Mutating a nanobody against Diphthamide biosynthesis protein 3

The target was Diphthamide biosynthesis protein 3: MSVFHDEIEIEDFEYDEDSETFYFPCPCGDRFAITKEDLENGEDVATCPSCSLIVKVIYDQVSKRIISVTGI

The starting nanobody, numbered sequentially like the target, was: DVQLVESGGGLVQAGGSLRLSCAASGFTDNKTPMYWGRQAPGKGREWVSGISSKGSLIAYASSVKGRFTISRDNAKNTLYLQMNNLKPEDTALYYCVKEELIRGEGSRGASYPEYWGQGTQVTVSS

All structures and binding effects described here were predicted by computation, and none was measured.

The first candidate, with A59→L in CDR2, was expected to bind less avidly than the starting nanobody. The alanine had rested against target C28, and the mutant could not be placed reliably on the target. Leucine may have been too bulky for so close an approach, and the starting nanobody remained the working design.

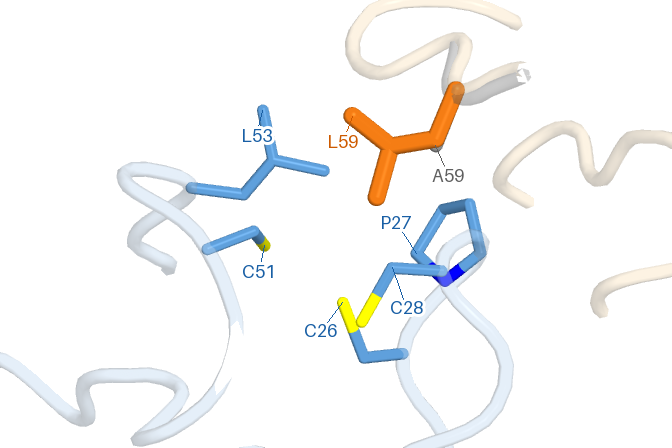
A59→L overlaid on the earlier pose near target P27 and C28, with the old side chain gray, the new one orange and target residues blue. In every panel, a dashed line is a polar contact in that particular model; the text follows the consensus of the predictions, so the two can differ.

L57→V, also in CDR2, was predicted to lower affinity. The leucine had packed against target D6 and L53. The mutant's pose was uncertain, but a shorter, β-branched valine might not have reached those residues.

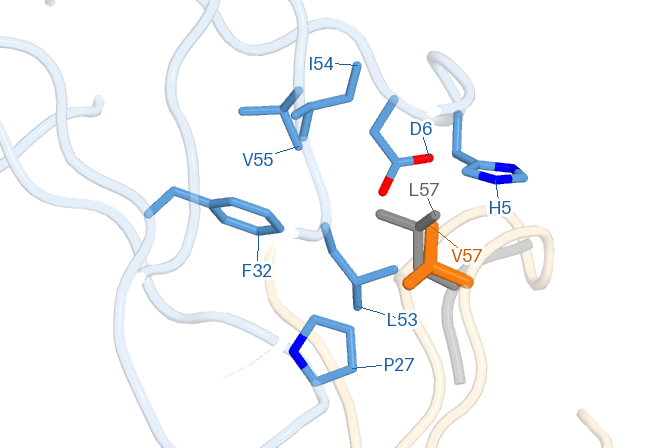
L57→V beside target D6, L53 and I54.

Following L101→R in CDR3, the nanobody was modelled to bind less tightly. L101 had lain against target D12. Arginine could in principle pair with that aspartate, but no dependable complex emerged. Binder K31 and R103 already formed salt bridges there, so another long, positive side chain may have crowded them.

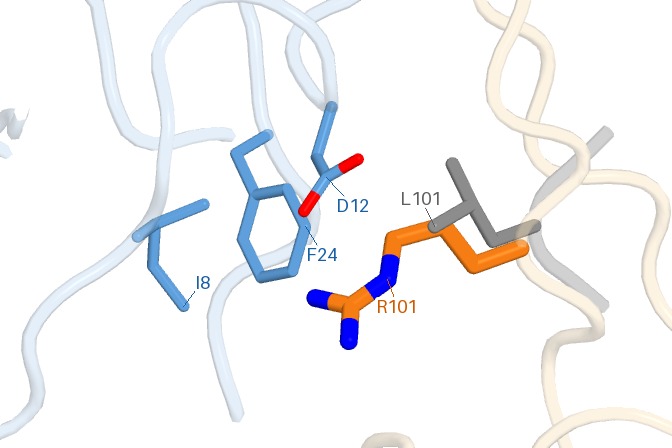
L101→R on the earlier pose, near target I8, D12 and F24.

With L57→F, engagement with the target was likely to be impaired. Its binding geometry stayed unresolved. Since smaller and larger hydrophobic residues had both fared worse, the space by target D6 and L53 seemed to suit leucine's particular shape.

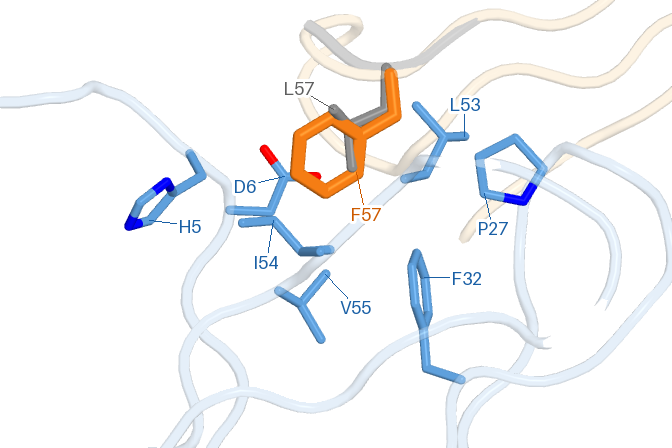
L57→F among target D6, F32 and L53.

The candidate combining G50→E and L57→I in CDR2 was expected to bind less avidly, and it gave no trustworthy pose. G50 had only grazed target P27, where glutamate would bring bulk and charge to a nonpolar ring. Isoleucine moved the branch point of the side chain facing target L53. Either could have been responsible.

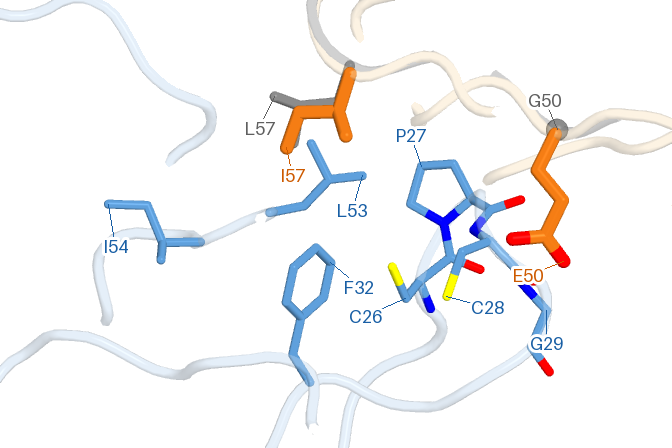
G50→E and L57→I on the earlier pose, near target P27, C28 and L53.

L101→F was predicted to leave affinity about intact and was not kept. Its contacts could not be established, but the result suggested that the position beside target D12 did not need leucine specifically.

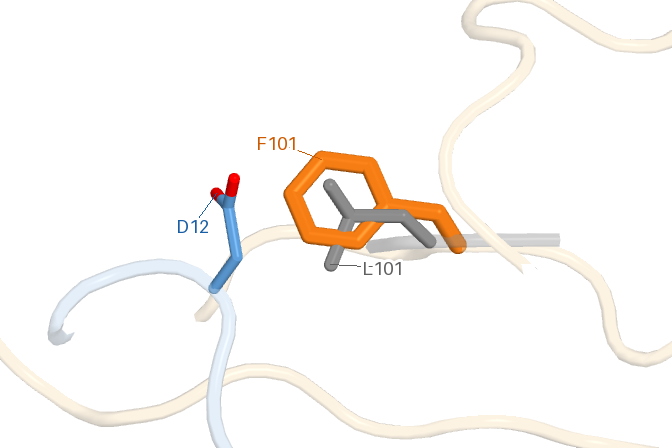
L101→F next to target D12.

Following K31→R, L57→Y and S107→R, one in each CDR, binding was modelled to be less tight. K31 had formed a salt bridge with target D12, while S107 had merely brushed target V69 and T70. Without a reliable structure the effects were inseparable, although the loss fitted the earlier results of replacing L57.

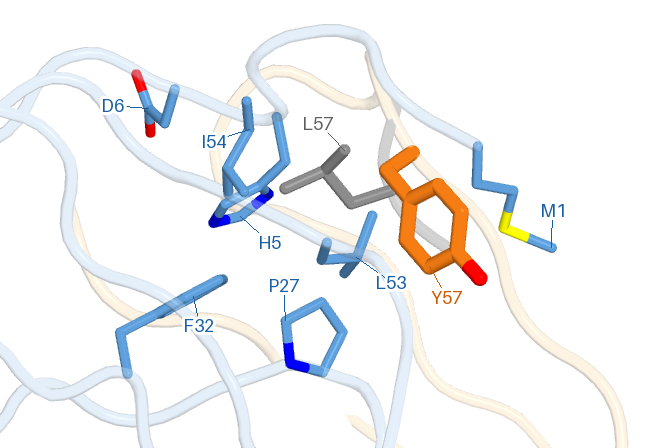
L57→Y near target H5, D6 and L53.

When the nanobody took on S56→I, R103→L and G109→L, its engagement was likely to be impaired. S56, in CDR2, had packed on target F4 and hydrogen-bonded to target D6. In CDR3, R103 had paired with target D12, and G109 had scarcely met target F13. The new pose was unclear, but the hydrophobic replacements could supply neither the hydrogen bond nor the salt bridge, a plausible cost.

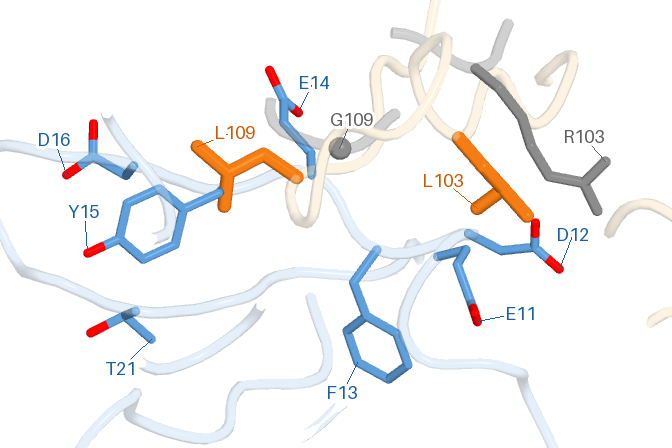
R103→L and G109→L on the earlier pose, near target E11, D12 and F13.

The candidate with T32→E and Y35→D in CDR1 was expected to bind less avidly. T32 had lightly touched target F24, whereas Y35 had hydrogen-bonded to the backbone of target C26 and packed on target P27. No convincing complex was obtained. Losing that ring and adding negative charge near an acidic target could both have hurt.

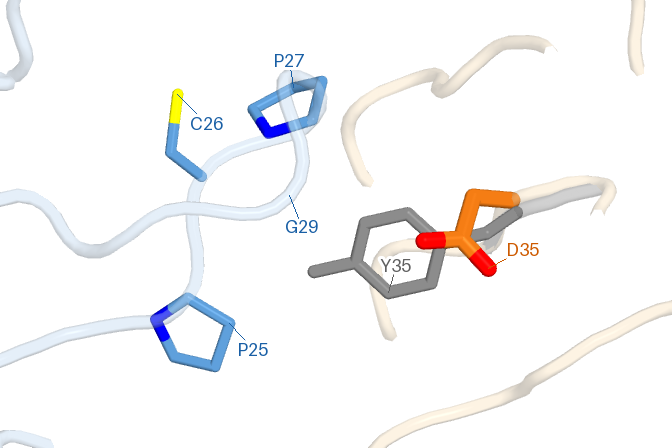
Y35→D on the earlier pose, by target P25, C26 and P27.

Together, G109→Y and P113→K in CDR3 were predicted to raise affinity greatly. Where glycine had hardly reached target F13, tyrosine packed against target I10, E11, Y15 and F22. Binder R108 switched its salt bridge from target E17 to E11, binder A110 gained a backbone hydrogen bond with target E11, and binder S56 met target H5. Position 113 had no steady contact before or after, though lysine could have changed the loop's shape or complemented the target's charge. Neither mutation was tested alone, and both entered the working design.

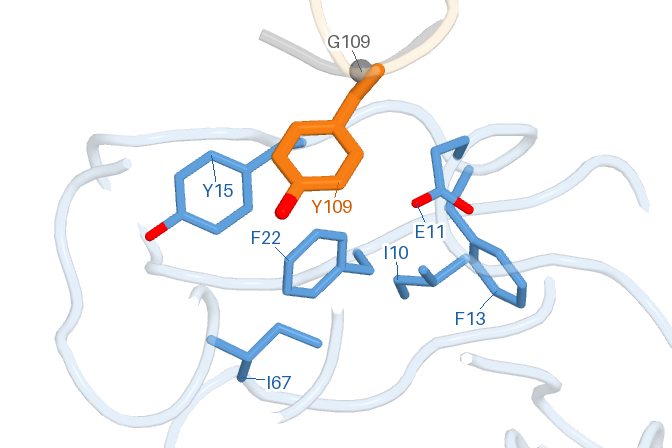
G109→Y among target I10, E11, Y15 and F22.

Following P33→A in CDR1 and Y112→F in CDR3, the nanobody was modelled to bind far less tightly than the new working design. P33 had packed on target P25 and P27. Y112 had lain against target E14, F24 and P25 and hydrogen-bonded to the backbone of target D12. The mutant had no secure placement, but losing the proline ring, the tyrosine hydroxyl or both probably mattered.

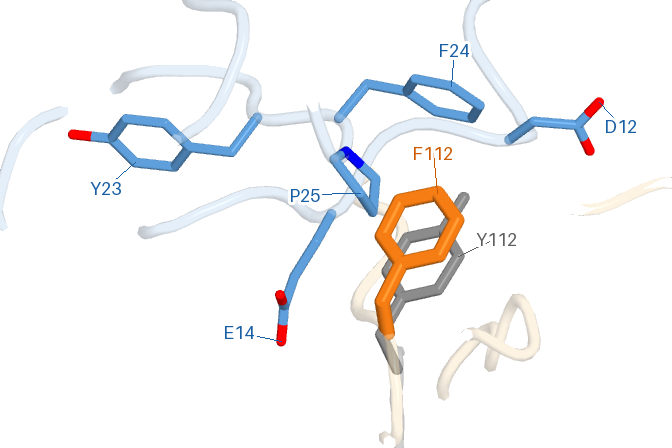
Y112→F on the earlier pose, near target D12, F24 and P25.

With K31→S, R108→Y and S111→K, engagement was likely to be severely impaired. K31 had paired with target D12. R108 had paired with target E11, hydrogen-bonded to target S63 and packed on target S63 and I66, while S111, further along CDR3, had just skimmed target E14. With the pose undetermined, the lost salt bridges and the added bulk at 111 were both possible causes.

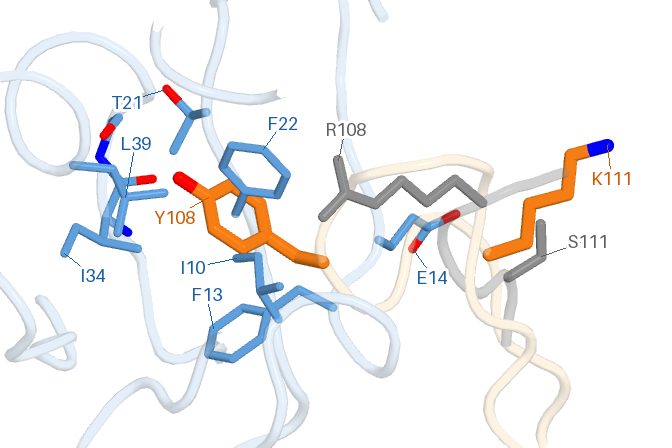
R108→Y and S111→K on the earlier pose, near target I10, F13 and E14.

The candidate with L101→V was expected to bind more avidly and became the working design. Unlike leucine, which had packed on target D12, valine made no steady contact. Binder T32 gained packing on target F24, while binder S56 and L57 left target H5 and binder Y112 left target E14. These shifts did not clearly explain the gain. Given the arginine and phenylalanine results, a compact, uncharged residue may simply have let the loop settle better.

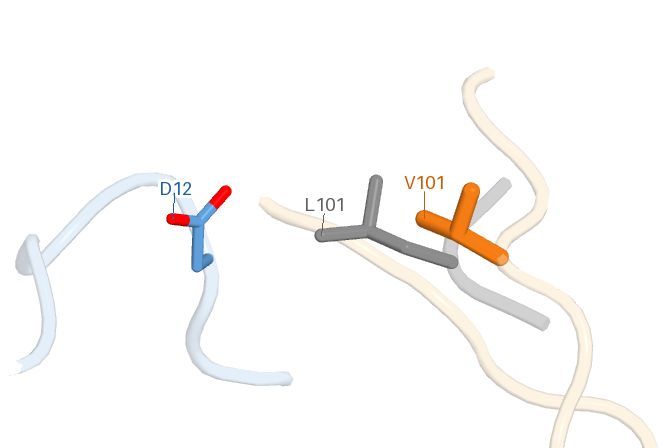
L101→V near target D12.

I51→R in CDR2 was predicted to leave affinity essentially unchanged and was not carried forward. Both side chains made only glancing contact with target P27, suggesting a peripheral position. New packing by binder T32 on target P25, and by framework W47 on target P27, brought no evident benefit.

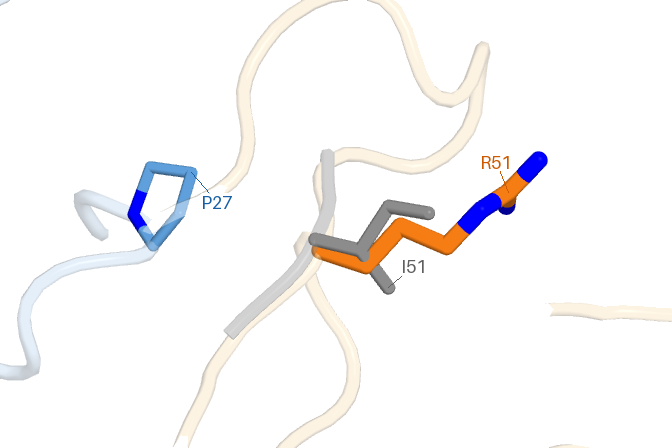
I51→R near target P27.

Following G50→T, R103→L and S111→R, binding was modelled to be much less tight, with no well-defined pose. Leucine could not reproduce R103's salt bridge with target D12 or its hydrogen bond to the backbone of target E11. The other mutations enlarged small residues lying near target P27 and E14, respectively. All three positions had also been changed in earlier weaker combinations, so none could be singled out.

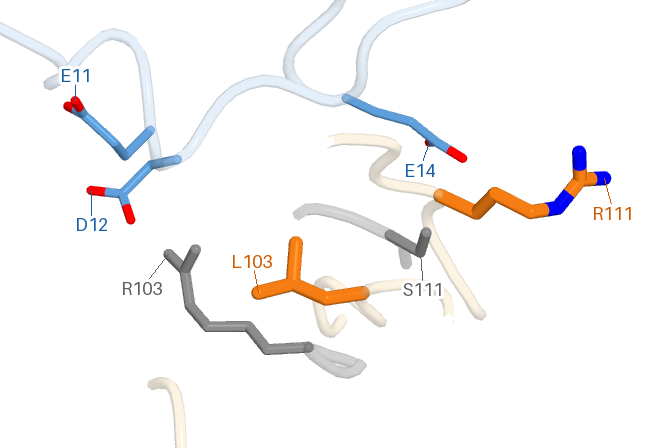
R103→L and S111→R on the earlier pose, by target E11, D12 and E14.

With S111→Y alone, engagement was likely to be strongly impaired. Tyrosine, like serine, only brushed target E14, and binder R108 gained packing on target I66, so the contacts did not explain the drop. Lysine and arginine at 111 had also accompanied large losses, suggesting that the loop needed a small residue there.

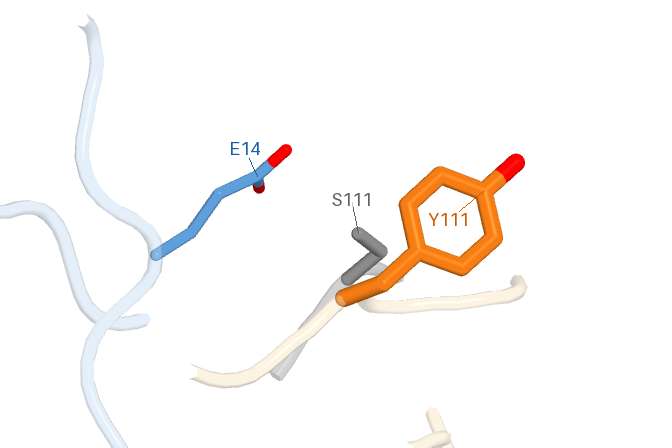
S111→Y beside target E14.

The candidate with E99→L, Y109→V and A110→K in CDR3 was expected to bind more avidly, and all three were kept. L99 packed on target P25 as glutamate had, offering a nonpolar partner without the negative charge. V109 gave up tyrosine's packing, instead lying against target D12 and E14 and forming a backbone hydrogen bond with target E11. A110 had packed on target D12 and made backbone hydrogen bonds with target E11 and F13, but K110 only grazed target E14. Binder R103 and R108 lost their bonds to target E11, while binder T32 and A59 gained packing on target P25 and P27, respectively. The loop appeared to have resettled, and no single mutation could be credited.

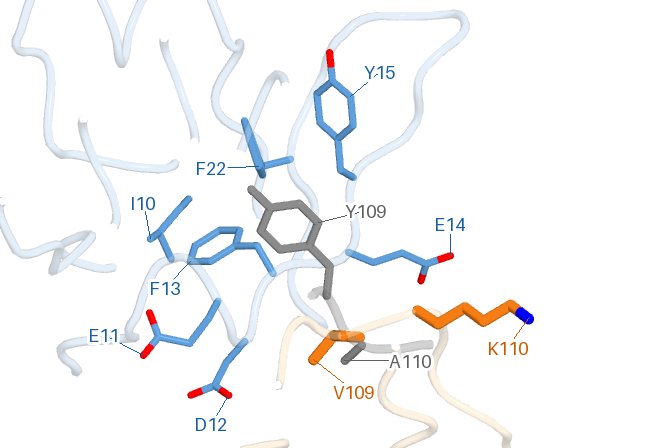
Y109→V and A110→K near target E11, D12, F13 and E14.

The best design overall carried E99→L, L101→V, G109→V, A110→K and P113→K. It had a confidently modelled interface and was predicted to bind far more strongly than the starting nanobody.

Its sequence was: DVQLVESGGGLVQAGGSLRLSCAASGFTDNKTPMYWGRQAPGKGREWVSGISSKGSLIAYASSVKGRFTISRDNAKNTLYLQMNNLKPEDTALYYCVKLEVIRGEGSRVKSYKEYWGQGTQVTVSS

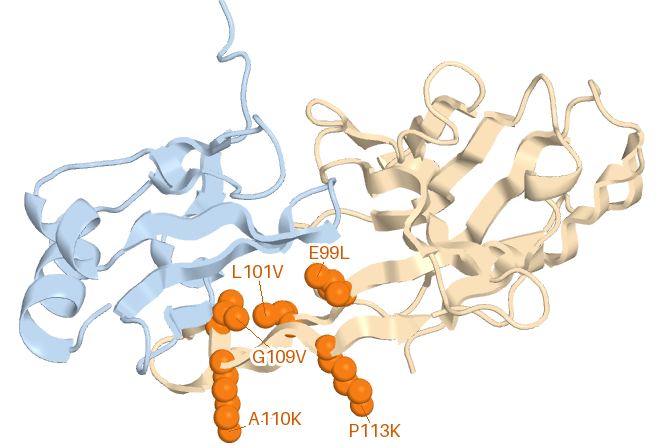
The final complex, with the target pale blue, the nanobody pale orange and side chains differing from the start as orange spheres.

The predictions favored a binder that covered target F24 through C28 with closely fitting, largely nonpolar side chains, here T32, P33, Y35, W47, A59, L99 and Y112. Binder Y35, W47, G50 and Y112 hydrogen-bonded to the target's backbone. Target D12 was matched by positive K31 and R103, target D6 by the hydroxyls of S52 and S56, and target L53 by L57. In CDR3, the models favored compact valine at 101 and a backbone hydrogen bond to target E11, with tyrosine or valine at 109 depending on its neighbors.

They argued most directly against replacing binder L57, enlarging A59 or S111, and placing arginine at 101. Enlarging G50, making CDR1 more acidic and removing the partners of target D6 or D12 also looked unfavorable, although that evidence came only from combined mutations.